# Recognition of UbiV by a helical minibinder

Target, the ubiquinone biosynthesis protein UbiV from Halorhodospira: MFALSQPANLQKTWVENAAMRISLGPIQYYWPAEQIKSFYDQLRGKVELIYLGETVCGRRREMGPAEWVGLGKELAEEGHEVVLSALGLVEARSEAAQVKRLCENGDFMVEANDFTAISFLEANKTPFVAGPSLNIYSGRALREMQKLGARRWVPPVELPGQGLRQVLSEFAELSEDPMETEVYAYGRMPLAFSARCFTARHYGLGKDDCDFVCKNHPEGLGVVTRAGESFLTINGIQAQSFGCLNLLPALTDMKQMGVSAVRLSPRPVDMTEVVEAFRAGINGEDVQLTEPDPGMQCDGYWWGQPGCGSRAVENYQAET

Starting binder, 64 residues: MSDIEDDMEDVIEYFKDILGDDSEFDEDDKRDMWQIFRKEFRNHYNISEDEAKKLLNKVLKKYS

Here is the predicted structure of the unmutated complex.
């Protein structure tokens, strides 16, 4: 009797059981430098991957490029993988120069959030992270990003889990080389950028003379309807969800797809409980995070539903 | 139940208050509103991008 040898698995992929990493995404708000440093101090050694840099407004100056790189070197000496995140909307020559300097930092990989960064990184043949605002929705588009030098992809926040599975399957048919996938899994969702600074306009100020009033809103400024329902958050030129995304329940699906990392977006609170819950969930424990408020749930996109759930249920209850 | 159109009007009124009570929406304002709404209304309601654009254009005519 002979033993049957198993054929080589021709569909062997990077989805095999690699440990999923926890990522701390870039701070999207304009915090004082001491608050930024205190935030990272609380989370040192607790996550594998840290994104640093200003992604929203090129006028924000609490941390300049040298301070971001310096903090990055400290965190890297402690064993963190550090990535520098670039601006999501680049319109002015000074913003393009800022992005170019970031792309040429010499120490860390860059997350490209706009085509401007991709241009600099591709020209220098520098590997990069394709950030969530690049709006990559297909395996073919992802393959083109790989040809330009992308080695990690952060899907758009509105891509459903089944859509992600389909994109990864299509990509695997187009390339034998792996692509790391990092899923935005916690925090207010970045939805759009505008040329106008809506926070400054809320104060009756122009963008060029904004007095940095966005510092008054360390988690953004809520917009409510006349019925009192939260609708969105403004953060300078950025619109965000009013609710906080929480994909802790989706971690098993992400592991099965071969997702490499989950992104926790910073909030102006001690996020240790959030990190610990995601770590426990990655390790297979059945854990939950306490939701802060009813109606703040914002995970519908992953499940093929509206992102923040049906407003008809809330409005029905409010109309009596 | 809340009308999608009523919620969209409320958000537009907020932005109009930022610009001043009697401001007209110019083409830059319309573009900025579209960039905000193409994801946010789909975030709250089960509508397509095409449906959201048509609804926004309908509502914005009230302010032209």

The site on UbiV mixes hydrophobic side chains, including L191, F198, F231 and L232, with charged and polar ones, including E158, R196, R201, R226 and Y301. All structures and binding outcomes described here are computational predictions, not measurements. Each variant is made from, and compared with, the best design so far, called the parent.

## 1. I18V

With I18V, predicted binding is essentially unchanged. The substitution trims a methyl group from helix 1, but neither this variant nor the starting design has a reliable placement on UbiV, so contacts cannot be compared.

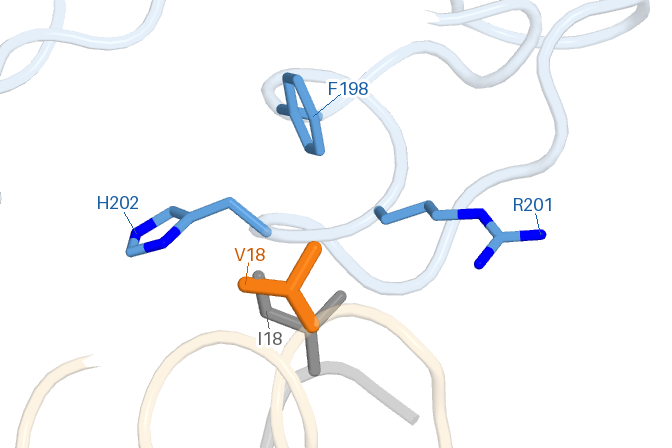
I18V with target F198, R201 and H202; in the close-ups, old side chains are gray, new ones orange and target residues blue. Dashes in these pictures mark polar contacts in a single prediction; some don't hold up in repeat predictions, and the text doesn't count them.

## 2. M1N

M1N also leaves predicted affinity about where it was. The binder's N-terminal residue becomes polar, its docking stays uncertain, and the substitution is dropped.

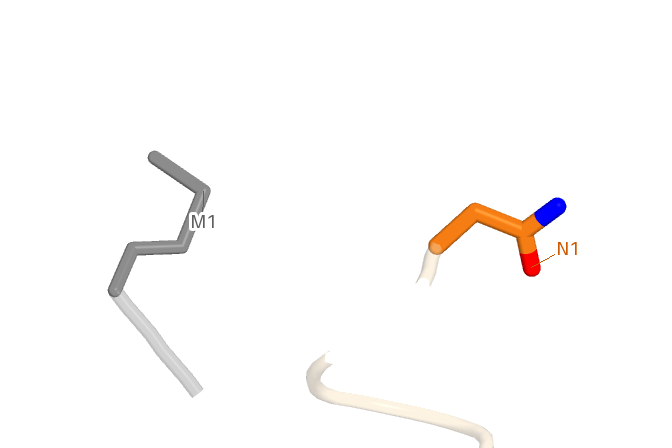
M1N, with the old binder superposed on the new pose and no target residue near enough to draw.

## 3. D10R and I36P

The variant combining D10R and I36P is predicted to bind worse and is discarded. D10R reverses a charge in helix 1, while I36P gives helix 2 a residue unable to donate a backbone hydrogen bond. Helix disruption is a plausible cause, but neither substitution is tested alone.

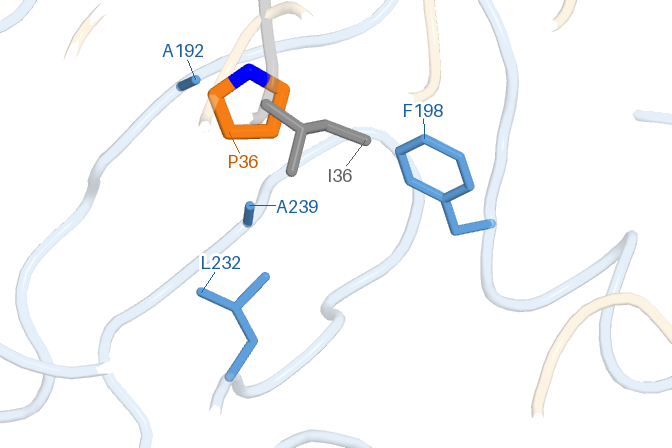
I36P with target A192, F198, L232 and A239.

## 4. R38L

R38L makes no appreciable difference to the modelled interaction. Exchanging a positive charge in helix 2 for a hydrophobic group still yields no definite binding mode, and the parent keeps its arginine.

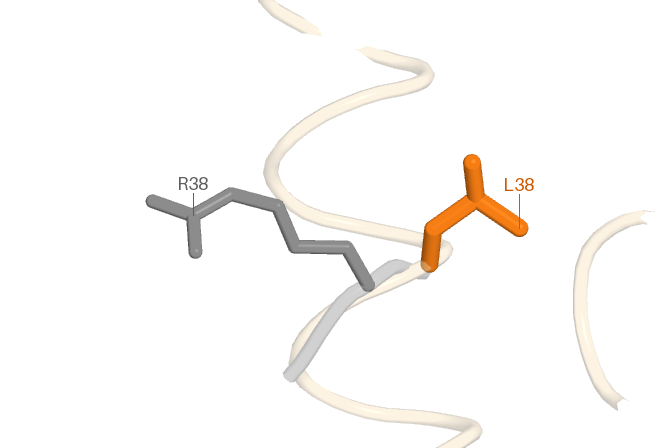
R38L, with the old binder overlaid on the new pose and no target residue within drawing range.

## 5. I36S and K39R

Predicted affinity falls with I36S and K39R, so the starting design remains the parent. Both lie in helix 2. Arginine preserves the charge, whereas serine gives up hydrophobic bulk. Both variants that replace binder I36 fare worse, hinting that it matters, although each carries another substitution and neither offers trustworthy contacts.

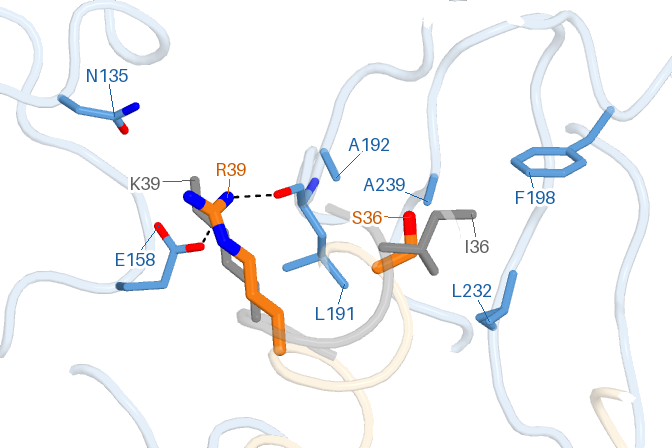
K39R and I36S with target N135, E158, L191, A192, F198, L232 and A239.

## 6. Q35E and H44K

With Q35E and H44K, the design is more likely to bind, by the model, and becomes the parent. It now adopts a defined position on UbiV. Binder K44, in the loop after helix 2, rests against target P306, while E35 in helix 2 only grazes target N135, L191 and A192. Lysine's methylene chain may suit the nonpolar proline ring, but these modest contacts do not fully explain the gain, and neither substitution can be credited alone.

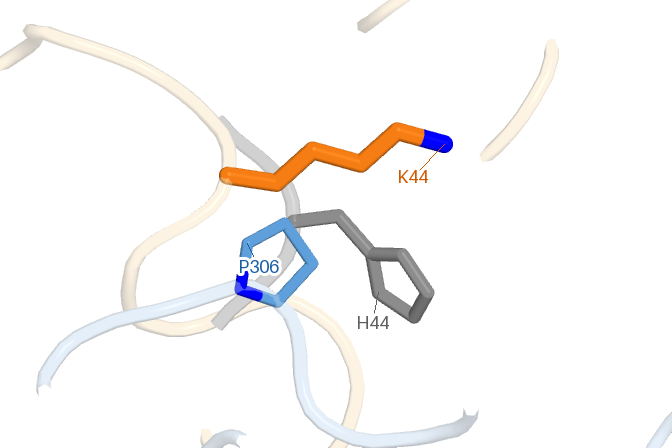
H44K with target P306, the old binder superposed on the new pose.

## 7. D29G and K39F

The modelled interaction gets weaker with D29G and K39F, both in helix 2, and neither is kept. Binder D29 forms a salt bridge with target R196, which glycine scarcely reaches. Binder K39 hydrogen-bonds to target N135 and the L191 backbone. Phenylalanine loses those bonds, though it retains packing against target E158 and L191 and a backbone hydrogen bond to Y301. The lost polar contacts may be responsible, but glycine can also loosen a helix, and the whole binder shifts.

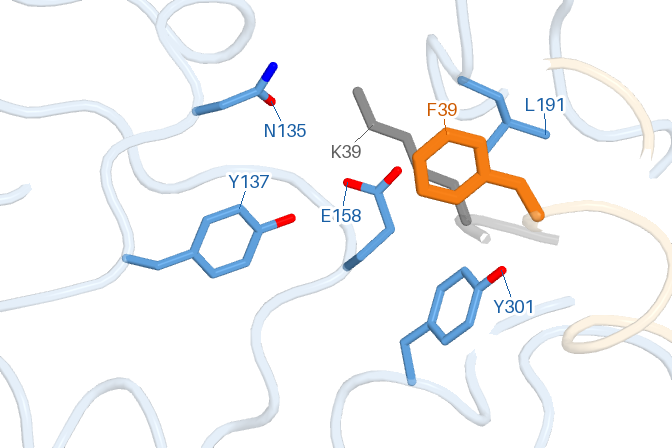
K39F with target N135, Y137, E158, L191 and Y301.

## 8. D10M and K39Q

Pairing D10M with K39Q leaves predicted binding about level, and the parent stands. In helix 1, methionine lies against target T225 and F231, as aspartate does. Binder Q39 preserves the hydrogen bonds to target L191 and Y301 and bonds to E158 in place of N135. Position 39 may therefore need hydrogen bonding more than charge, although the binder also moves, gaining salt bridges to target R196 and R201 that could mask a cost.

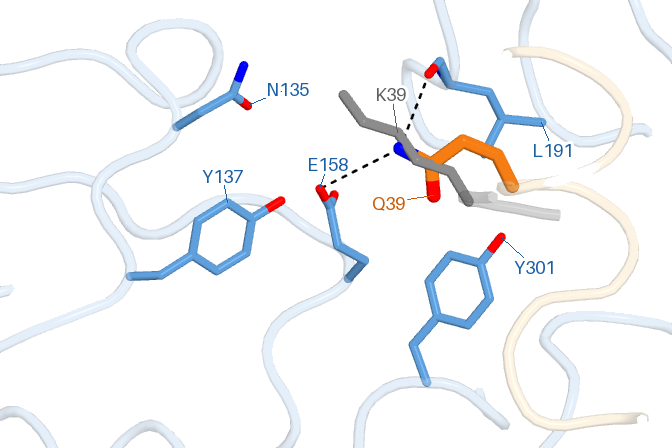
K39Q with target N135, Y137, E158, L191 and Y301.

## 9. E40V

Predicted binding is weaker with E40V, which is set aside. Binder E40, near the end of helix 2, contacts target L191 and hydrogen-bonds to target Y301 through both side chain and backbone. Valine trades these for contact with target F231. The binder shifts as well, and its D17 loses a salt bridge to target R226. A short, β-branched side chain may fit poorly here, and valine is also a weak helix former.

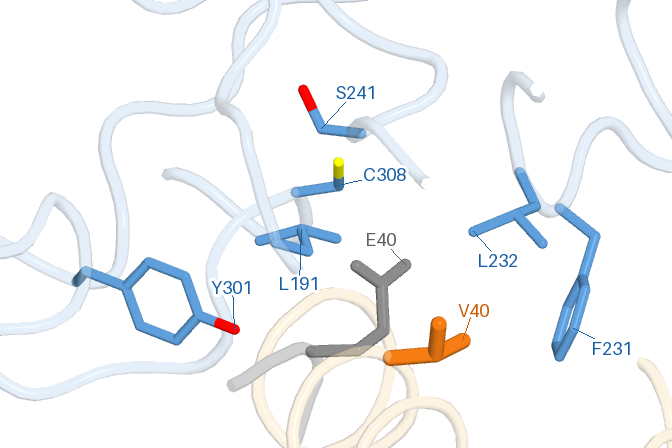
E40V with target L191, F231, L232, S241, Y301 and C308.

## 10. S23E

S23E raises predicted affinity and is carried forward. Serine, in the loop between helices 1 and 2, has no persistent contact with UbiV. The longer, negatively charged glutamate forms a salt bridge with target R201, and binder E13 gains one with target R226. The benefit probably reflects charge complementarity, with a previously idle position now facing a basic patch.

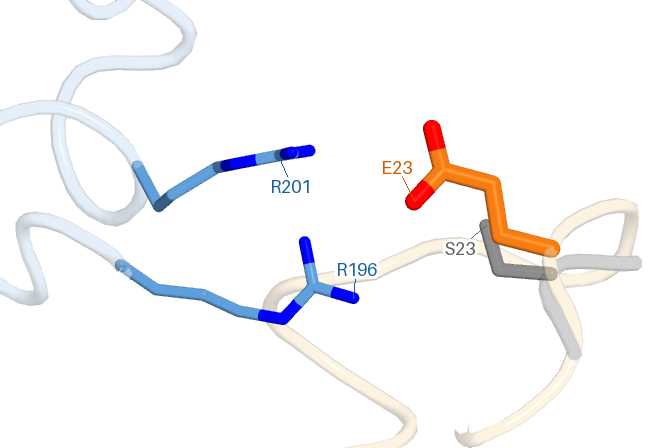
S23E with target R196 and R201.

## 11. D32F

The D32F variant is predicted to bind better and takes over as parent. Aspartate in helix 2 touches and hydrogen-bonds to target S194. Phenylalanine gives up that bond but spreads across target A192, F193, S194, F198 and A239. Binder F15 also gains contact with target L232 and I234, while the salt bridge to target R226 from binder D17 gives way to one from D10. Covering this largely nonpolar patch with a ring probably outweighs the lost hydrogen bond and avoids stripping water from a carboxylate.

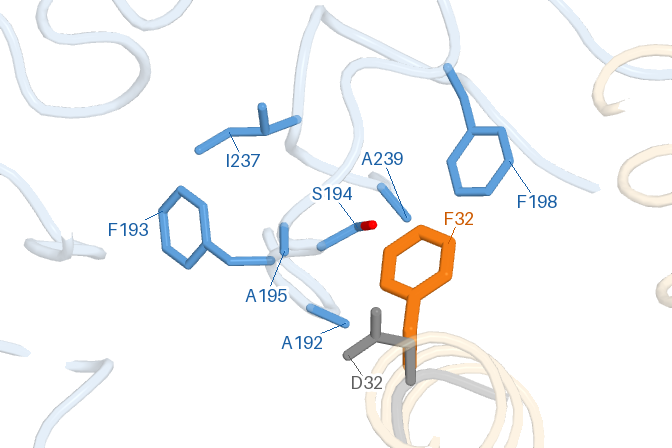
D32F with target A192, F193, S194, A195, F198, I237 and A239.

## 12. K44E

After K44E, predicted affinity holds roughly steady. The loop lysine only brushes target P306 in this parent. Glutamate sits more closely against it, while binder D10 loses its salt bridge to target R226. The sign of the charge at position 44 appears unimportant, and lysine stays.

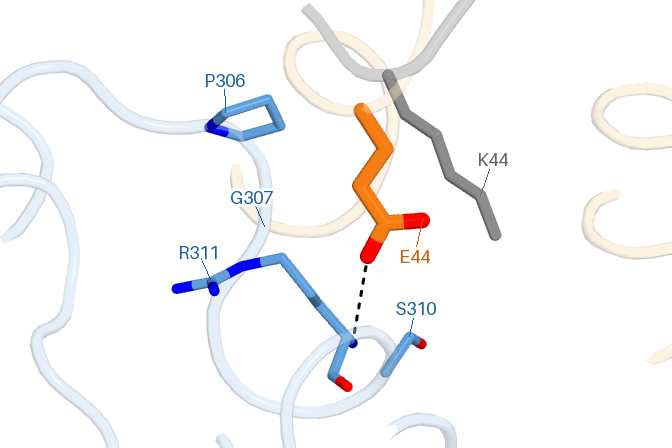
K44E with target P306, G307, S310 and R311.

## 13. D50E

D50E has no clear effect on predicted binding and is not adopted. Neither acid makes lasting contact with UbiV from this position in helix 3, so the extra methylene presumably has little to act on.

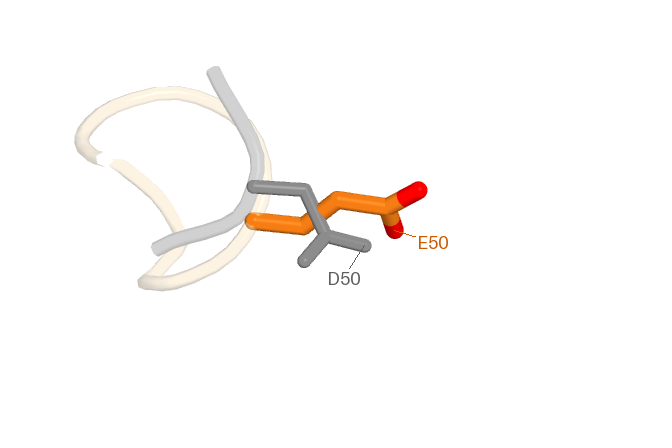
D50E, with no target residue close enough to show.

## 14. F15L and R42G

Together, F15L and R42G leave the modelled interaction about as strong as before, and the parent is retained. In helix 1, leucine keeps contact with target F198 but lacks phenylalanine's reach to L232 and I234. At loop position 42, a glancing contact with target P306 and G307 becomes one with Q305. Meanwhile, binder K44 gains a hydrogen bond to the target S230 backbone, and binder Y45 meets target F231, possibly offsetting the lost packing.

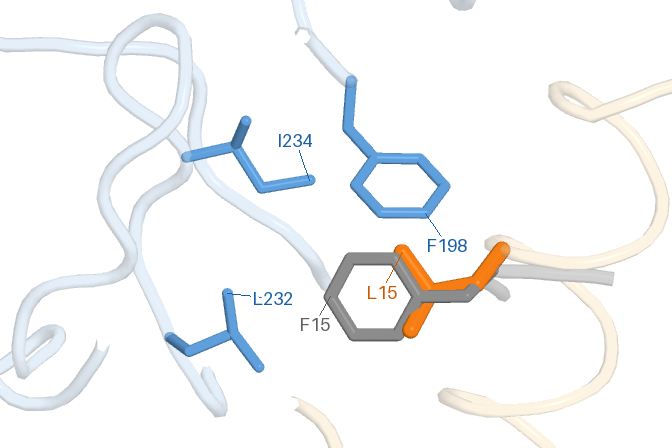
F15L with target F198, L232 and I234.

## 15. E40L

With E40L, the modelled interaction gets stronger, and the substitution is kept. In this parent, binder E40 lies against target L191 but no longer bonds to Y301. Leucine nestles among target L191, F231 and C308 and restores the backbone hydrogen bond to Y301. Farther away, binder D6 gains a salt bridge and a backbone hydrogen bond to target R226.

Valine's result suggests that hydrophobicity alone is insufficient. Leucine's longer reach and preference for helices may explain the difference, although the two are tested in different parents.

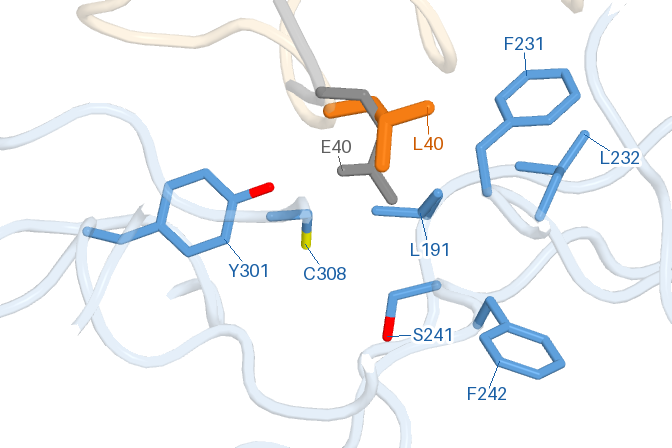
E40L with target L191, F231, L232, S241, F242, Y301 and C308.

## What UbiV favors in a binder

The best design is variant 15, carrying S23E, D32F, Q35E, E40L and H44K: MSDIEDDMEDVIEYFKDILGDDEEFDEDDKRFMWEIFRKLFRNKYNISEDEAKKLLNKVLKKYS

Its predicted binding is far stronger than that of the starting design, and its interface is modelled with confidence.

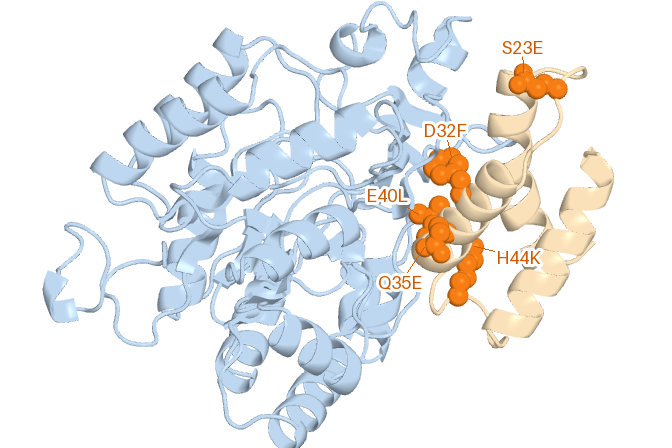
The final complex, with the target pale blue, the binder pale orange and side chains that differ from the start as orange spheres.

The predictions favor a hydrophobic center, with an aromatic ring at binder position 32 against target F193 and F198, and leucine at position 40 against target L191 and F231. Binder Y14, F15, I18 and I36 extend this surface.

Around it, they favor complementary charges. Binder E23, D26 and D29 face the basic patch formed by target R196 and R201, while binder D6, E9 and D10 pair with target R226. Binder R38 pairs with target E158, so its tolerance of leucine before the binder docks says little about its final role. Position 39 appears to suit a long hydrogen-bond donor, and position 44 accepts either lysine or glutamate.

The predictions argue against valine at binder position 40. Less certainly, because the evidence comes from paired substitutions, they also disfavor proline or serine at 36, glycine at 29 and phenylalanine at 39.